Designing a nanobody against a Bacteroidota thioredoxin

The target, a Bacteroidota thioredoxin or one domain of it: MNPKNIDFQLKNGYVLVDFWASWCAPCKMMAPELNELAEDTSLKLTVAKVNVEQYQQLANKYKIKNLPTLVLFHKGKEVHRLIGFKNKKAIVKEIQSFLS

The starting nanobody: EVQLQASGGGLVQAGGSLRLSCAASGRTFSNSDMAWFRQAPGKEREFVTAIRRSTGKPSYTDSVKGRFTISRDNAKNTVYLEMNSLKPEDTAVYYCATTSVILLGPVYEVEDYNYWGQGTQVTVSS

Predicted complex (target, then binder):
């Protein structure tokens, strides 16, 4: 995966990006919830992950201050963000109105 | 549910070759990475190679570049690992893995893969 894939992946449709780090226990707890979310075809949502340890410039660009942070993009523009651990149901509840 | 079946391991002399297969069944995403990790006795599981299934773009750890080749057959939901010029330090259980999310950062972190095969033993004798 290279930096140009990031820009390409963010510009189409709805993309939920998980900013995480390997030292972040709540991030690891949330990973299974995000996998379930990504597998839910009814949402028309792409789920992606960024390891902020490896991609500090991107985390700085979006001013990621706390981990985990989920940022919802529509056609490359941020439309919403969720801070802290959330399970799949809570994530869907918070973002579903943006996807309609 | 995604199930992964790794096969093709065995015993080979140094300098020899093996071909591993990882067949996926159940639900998979076309944009996901499919990867091989390996674990030698007493060591941590380490990244070997990955392929983006949608594009076929490979990544390799430095110690296997030029000797190993990853490839895909999307019609069979299978990835292959051609292992040439094998060395005793390649001895390990080889695991295939995949994930349902898009990895925008590095592909070499074990934590990013949520589906794992049972593994296949590769033994390279000196």
């Amino acid at each position: 995966m290279n930096p140009k894939n990031i820009d390409f992946q963010l510009k189409n449709g709805y993309v939920l990006v998980d900013f995480w780090a390997s030292w972040c226990a709540p991030c690891k707890m949330m990973a299974p919830e995000l996998n379930e979310l990504a597998e839910d075809t009814s949402l028309k949502l792409t789920v992606a992950k960024v390891n902020v340890e490896q991609y500090q410039q991107l985390a700085n660009k979006y001013k990621i201050k706390n981990l985990p942070t989920l940022v919802l993009f529509h056609k490359g523009k941020e439309v919403h963000r969720l801070i802290g651990f959330k399970n799949k149901k809570a994530i869907v509840k918070e973002i579903q109105s943006f996807l309609s | 549910e995604v199930q992964l079946q790794a096969s093709g391991g065995g015993l080979v002399q140094a300098g020899g070759s093996l071909r591993l297969s990882c067949a996926a069944s159940g639900r998979t995403f076309s944009n996901s990475d499919m990867a091989w990790f390996r674990q030698a006795p007493g060591k941590e599981r380490e990244f070997v190679t990955a392929i983006r299934r949608s594009t076929g773009k490979p990544s390799y750890t430095d110690s296997v570049k030029g000797r190993f080749t990853i490839s895909r057959d999307n019609a069979k939901n299978t990835v292959y690992l051609e292992m040439n010029s094998l060395k005793p330090e390649d001895t390990a259980v080889y695991y295939c893995a995949t994930t349902s999310v898009i990895l925008l950062g590095p592909v070499y972190e074990v934590e990013d893969y949520n589906y794992w095969g049972q593994g296949t033993q590769v033994t390279v004798s000196s």

The site centres on a target strand running from Thr46 to Asn51, with nearby helices supplying Ile6, Gln9, Asn35 and Glu39. The binder's CDR3 loop lies along this strand, where its Ile102 and Leu104 form backbone hydrogen bonds like those of a beta sheet. Both chains are numbered sequentially, without an antibody numbering scheme.

Nothing here has been measured: all structures and effects on binding are a model's predictions. Each step mutates the baseline, meaning the best design so far.

1. Q: Binder Asp33 in CDR1 has no steady target contact, while Asn114 in CDR3 rests against target Asn35. What do D33S and N114D do together? A: They are predicted to improve binding greatly, and both enter the baseline. Ser33 makes no lasting contact, but Asp114 hydrogen-bonds to target Asn35 and forms a salt bridge with target Lys49. Pairing a carboxylate with that lysine is a plausible source of the gain, though this step cannot separate the mutations.

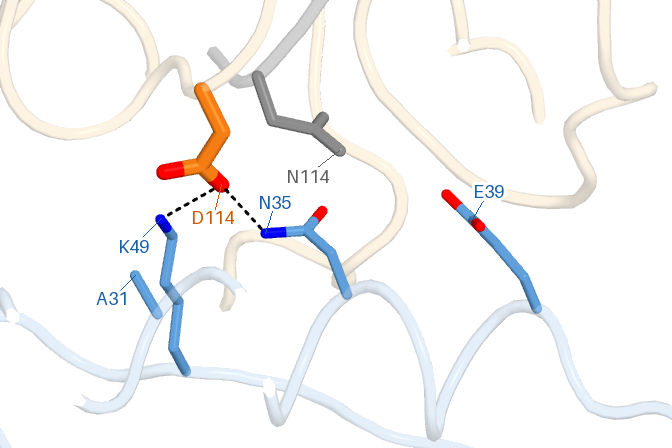
N114D, with the old side chain in gray, the new one in orange, and target Ala31, Asn35, Glu39 and Lys49 in blue. Each close-up shows one of several predicted models, with close polar atoms joined by dashes; a bond that most other predictions lack is treated as absent in the text.

2. Q: Binder Ile102 touches target Thr46 and Ala48, and binder Glu109 packs against and hydrogen-bonds to target Gln54. How do I102F and E109N fare? A: The pair is computed to be favorable and is carried forward. Phe102 keeps the backbone bonds to target Val47 and Lys49 and now lies against Gln9 and Ala48, while Asn109 retains the Gln54 hydrogen bond. The ring may fit better between strand and helix, although either mutation could be responsible.

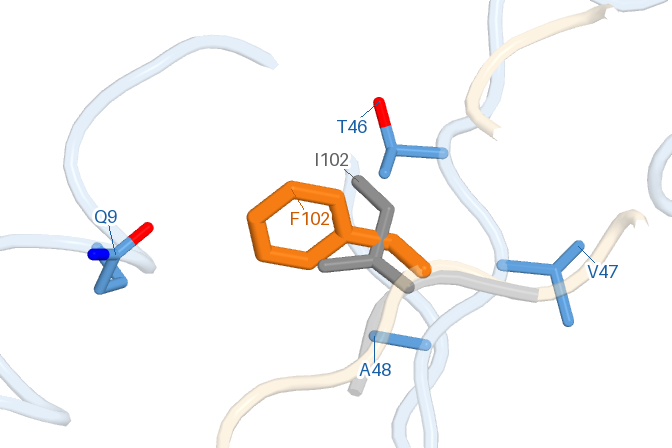
I102F beside target Gln9, Thr46, Val47 and Ala48.

3. Q: Binder Leu103, in CDR3, leans on target Lys49. What happens with L103P? A: The result is a large predicted loss, so the baseline stands. The model finds no reliable bound arrangement. Leucine's packing probably helps seat this segment, and proline may also distort the backbone between the two residues that pair with the target strand.

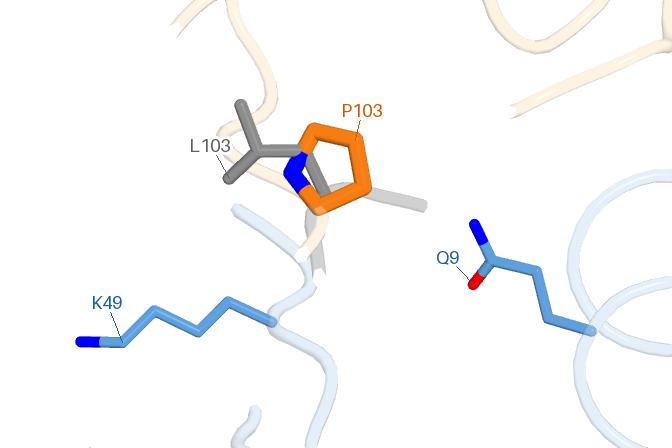
L103P with target Gln9 and Lys49.

4. Q: Binder Ser100 touches and hydrogen-bonds to target Asn35 and Glu39, and binder Tyr115 also rests on Asn35. What follows from S100R with Y115L? A: The predicted effect is negative, and neither is kept. Arg100 forms a salt bridge with Glu39 but lacks the backbone bond to Asn35. Leu115 has no steady contact, and binder Val101 loses its packing against target Leu34 and Asn35. The new charge pair apparently cannot offset a looser fit along the helix.

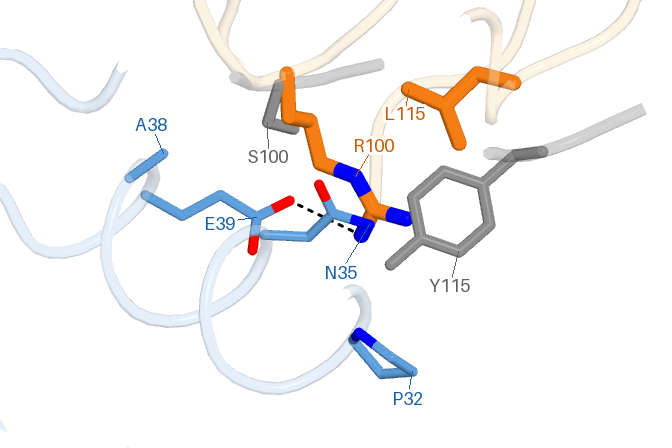
S100R and Y115L near target Pro32, Asn35, Ala38 and Glu39.

5. Q: What if binder Leu103, lying against target Lys49, takes the mutation L103K? A: This is predicted to impair binding severely, and leucine stays. No dependable pose emerges. As with proline, the loss of leucine's packing may be to blame, here perhaps compounded by a positive charge beside Lys49.

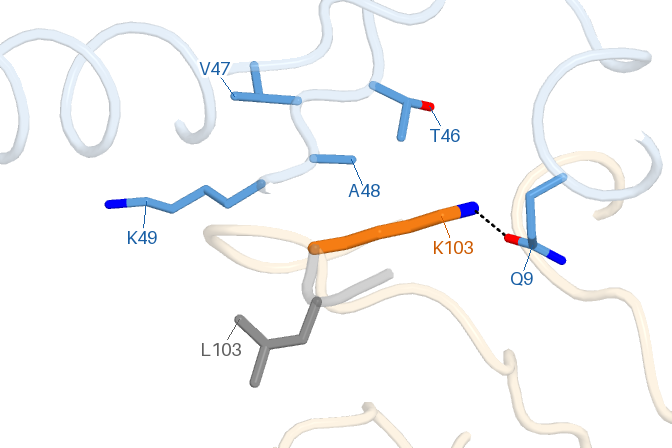
L103K with target Gln9 and Thr46 through Lys49.

6. Q: Binder Arg27 in CDR1 only grazes target Glu39, and binder Tyr115 packs against target Asn35. How does the design respond to R27H and Y115Q? A: It is expected to be a much weaker binder, and the baseline is unchanged. The variant cannot be placed with confidence, so contacts offer no explanation. Losing a positive charge near Glu39, an aromatic ring at Asn35, or both could matter.

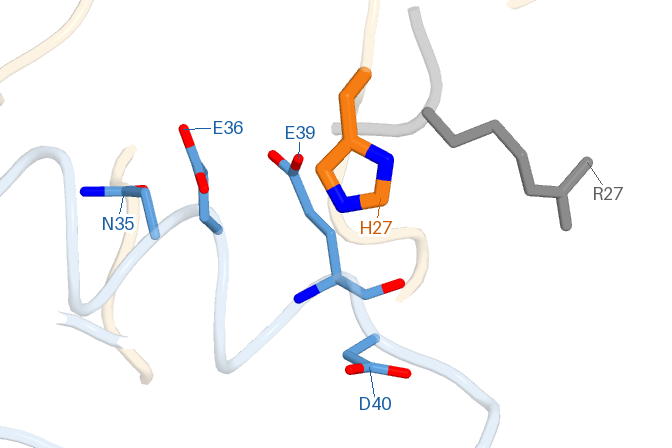
R27H, overlaid on the baseline pose, near target Asn35, Glu36, Glu39 and Asp40.

7. Q: Binder Ser30 in CDR1 has no regular partner on the target, whereas Leu103 contacts target Lys49. What comes of S30D with L103F? A: The combination is computed to be strongly unfavorable and is dropped. Its pose is uncertain. Taken with proline and lysine, phenylalanine suggests that position 103 needs leucine's shape as well as its hydrophobicity, but S30D may contribute.

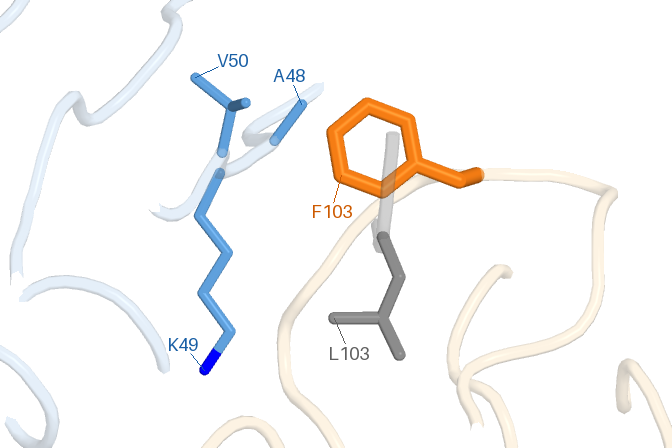
L103F, overlaid on the baseline pose, beside target Ala48, Lys49 and Val50.

8. Q: With binder Ser30 making no steady contact and binder Tyr115 resting on target Asn35, what is the effect of S30G and Y115Q? A: A large predicted loss leaves the baseline as it is. Gly30 gains no contact, and Gln115 trades the Asn35 packing for a hydrogen bond to target Glu39. Binder Thr99 and Ser100 both lose hydrogen bonds to Asn35. Tyrosine may help hold the loop against this helix, which would fit steps 4 and 6, though none of these changes it alone.

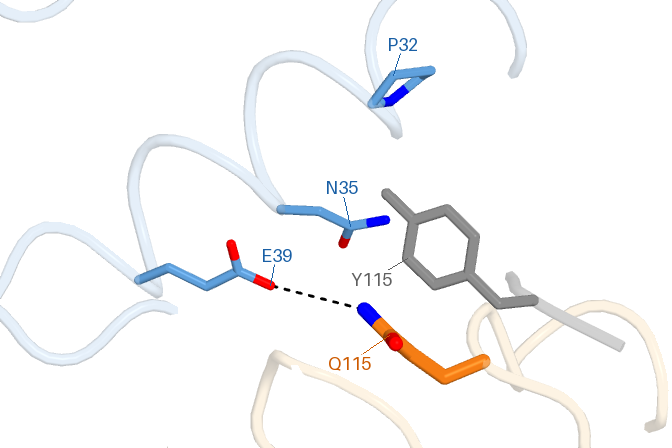
Y115Q with target Pro32, Asn35 and Glu39.

9. Q: Binder Leu104 nestles among target Ile6, Gln9, Val17, Ala48, Lys49 and Val50, while binder Tyr115 meets target Asn35. What do L104E and Y115Q bring? A: The predicted effect is strongly negative, and both are discarded. The model settles on no convincing complex. Burying a carboxylate in a largely hydrophobic pocket is probably costly, but Y115Q also appears in other large predicted losses, so the blame cannot be assigned.

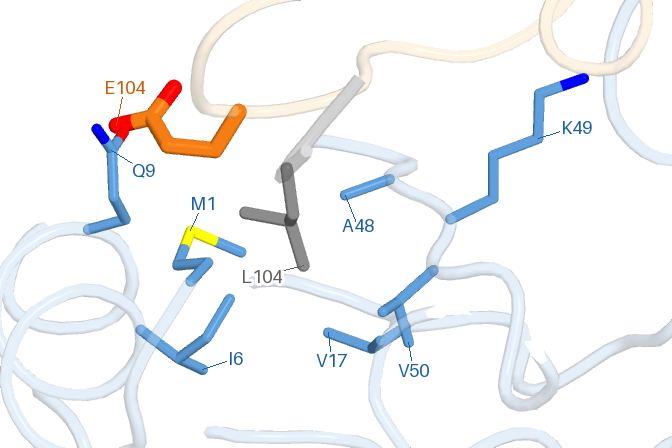
L104E, overlaid on the baseline pose, among target Ile6, Gln9, Val17, Ala48 and Val50.

10. Q: Neither binder Ser32 in CDR1 nor Val107 in CDR3 touches the target consistently. Where do S32G and V107L lead? A: They give a predicted gain and join the baseline. Neither new residue makes a steady contact, and binder Thr99 loses its hydrogen bond to target Asn35. The contacts do not explain this result, though an effect on loop shape is possible.

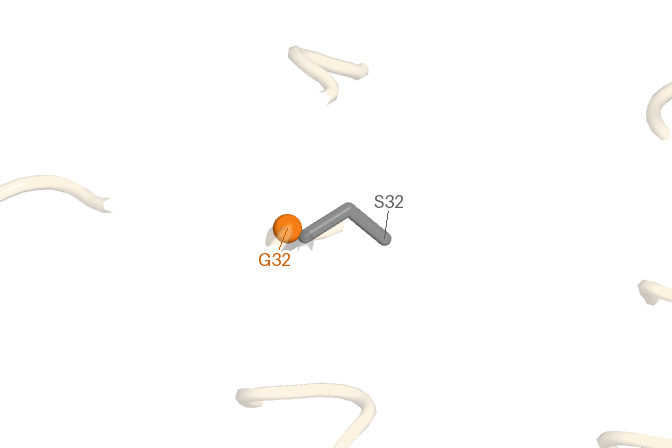
S32G, with no target residue close enough to be drawn.

11. Q: Binder Thr99 now just brushes target Asn35 and Lys49, and binder Ser100 hydrogen-bonds to target Asn35 and Glu39. What about T99S with S100D? A: These are predicted to impair binding greatly and are not kept. Ser99 has no lasting contact, and Asp100 engages Asn35 but no longer Glu39. As with arginine at position 100, binder Val101 loses touch with target Leu34 and Asn35. A small neutral hydroxyl seems to suit this spot, and aspartate may additionally repel Glu39.

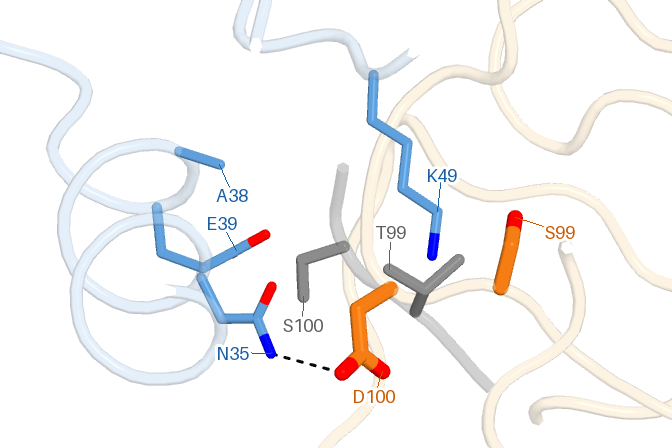
S100D and T99S near target Asn35, Ala38, Glu39 and Lys49.

12. Q: Binder Gly105 lightly touches target Met1 and Tyr55, and binder Glu111 skims target Trp20 and Ser22. How do G105F and E111F play out? A: The variant is expected to be a far weaker binder and is set aside. Phe105 reaches target Asn2, Ile6, Val50, Tyr55 and Leu58, and Phe111 rests on Ser22. However, binder Leu104 loses both its backbone bond and its packing with target Lys49. The added bulk may pry the loop off the strand, costing more than the new contacts return.

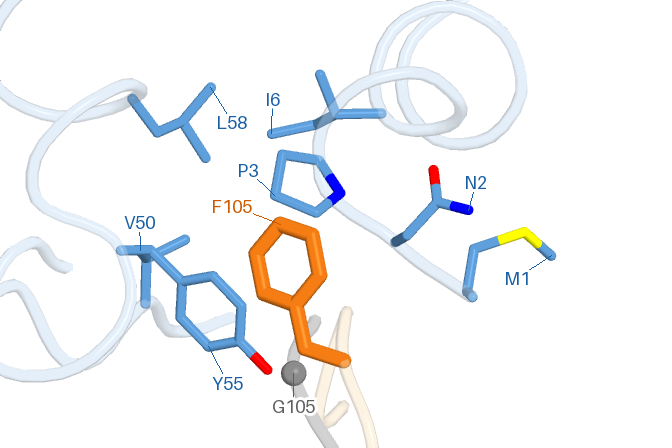
G105F among target Asn2, Ile6, Val50, Tyr55 and Leu58.

13. Q: Binder Phe102 touches target Gln9 and Ala48 and pairs its backbone with Val47 and Lys49, while binder Glu111 has marginal contact with target Trp20 and Ser22. What results from F102P and E111D? A: The pair is computed to be highly unfavorable, so the baseline holds. No trustworthy pose is found. Proline has no backbone NH to donate, making broken strand pairing the likely cause, although E111D is not tested separately.

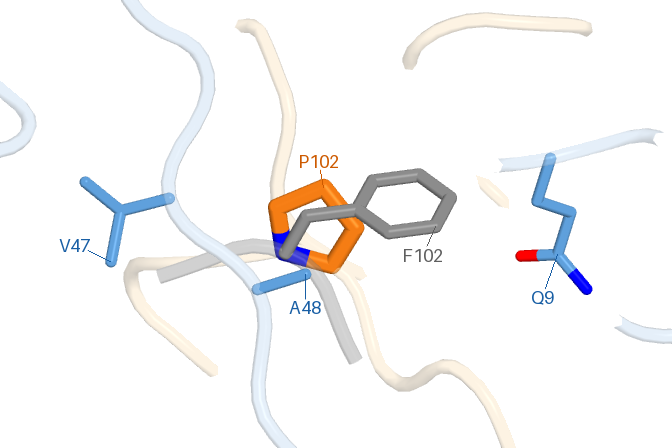
F102P beside target Gln9, Val47 and Ala48.

14. Q: Binder Pro106, in CDR3, sits against target Tyr55. What does P106A do? A: It is predicted to improve binding and becomes part of the baseline. Ala106 hydrogen-bonds to Tyr55 through its backbone. Binder Leu104 now also reaches target Leu10, and binder Asn109 packs against target Gln54. Removing the proline ring frees a backbone NH and may let the loop settle more closely.

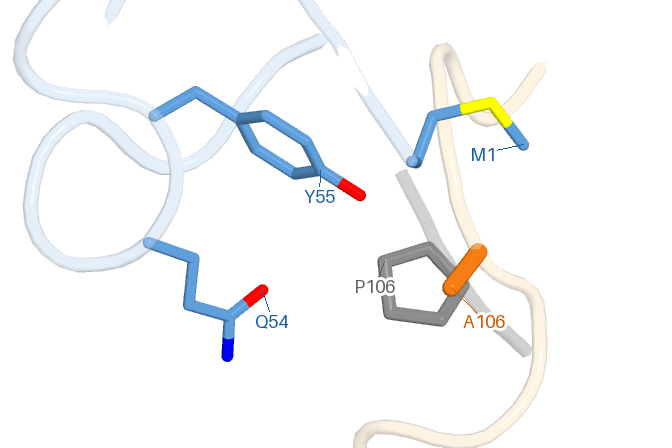
P106A with target Met1, Gln54 and Tyr55.

15. Q: Binder Leu104 fills the pocket between the target strand and the helix bearing Ile6, and binder Asp114 bonds to target Asn35 and Lys49. What is the effect of L104V with D114S? A: The predicted loss is large, and neither mutation is retained. Val104 keeps its backbone bond but no longer reaches target Gln9, Leu10, Val17 or Ala48. Ser114 preserves the Asn35 hydrogen bond without the salt bridge. Both an underfilled pocket and the missing charge could contribute.

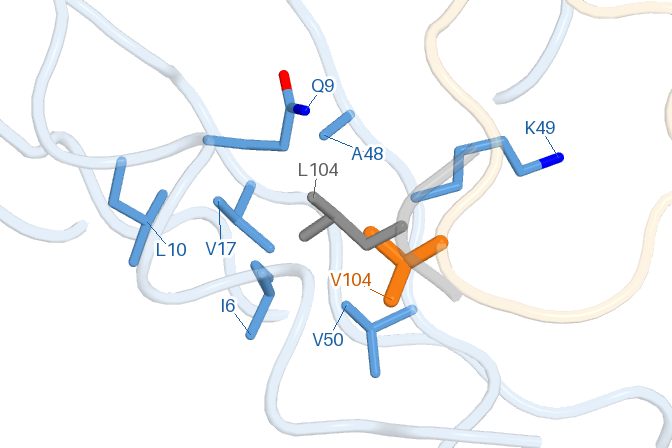
L104V among target Ile6, Gln9, Leu10, Val17, Ala48, Lys49 and Val50.

16. Q: Binder Asp114 has a hydrogen bond to target Asn35 and a salt bridge with target Lys49. What happens when D114N restores the starting residue? A: The predicted effect is sharply negative, so aspartate stays. Asn114 merely rests against Asn35, and a new salt bridge from binder Asp112 to Lys49 does not make up the difference. Because this lone mutation scarcely alters side-chain size, it points to the carboxylate at 114 and supports the reading of step 1.

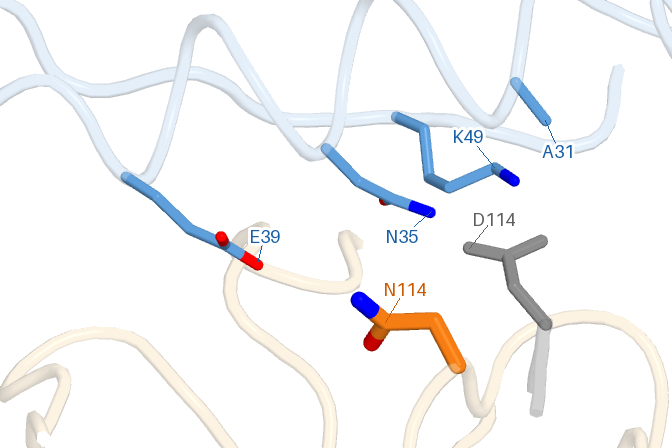
D114N near target Ala31, Asn35, Glu39 and Lys49.

The best design overall is the baseline from step 14, carrying S32G, D33S, I102F, P106A, V107L, E109N and N114D. It is expected to be a much stronger binder than the starting nanobody, and its interface is modelled with confidence.

Its sequence: EVQLQASGGGLVQAGGSLRLSCAASGRTFSNGSMAWFRQAPGKEREFVTAIRRSTGKPSYTDSVKGRFTISRDNAKNTVYLEMNSLKPEDTAVYYCATTSVFLLGALYNVEDYDYWGQGTQVTVSS

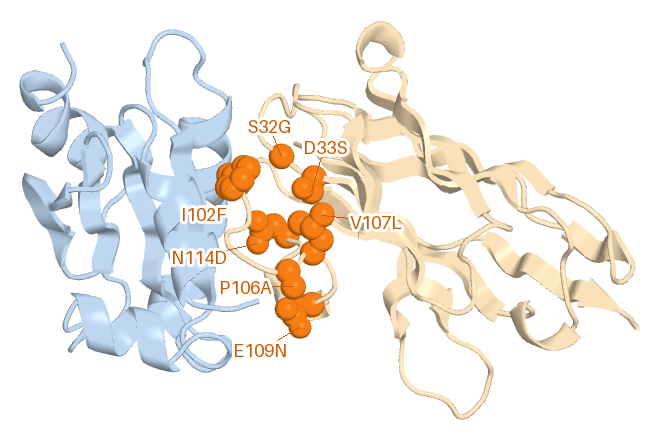
The final complex, with the target in pale blue, the binder in pale orange and the side chains that differ from the start as orange spheres.

Against this target, the predictions favor a CDR3 that pairs with the backbone of target Val47 and Lys49 through binder positions 102 and 104. The preferred side chains along this stretch are hydrophobic: Val101, Phe102, Leu103 against target Lys49, and Leu104 reaching deep into the pocket lined by target Ile6, Leu10, Val17 and Val50.

Around that core, they favor aspartate at binder position 114 to engage target Asn35 and Lys49, and alanine over proline at 106, where the backbone bonds to target Tyr55. Single mutations support these two choices and Leu103. Paired mutations suggest, less firmly, keeping the binder's small Ser100 and aromatic Tyr115 against the target helix, with Arg27 near target Glu39.

The predictions argue against proline or lysine at binder position 103 and against neutralizing Asp114. Proline at 102, phenylalanine at 103, a shorter or charged residue at 104, bulk at 105 and either charge at 100 are also suspect. Extra contacts appear to be worth little when they disturb the strand pairing.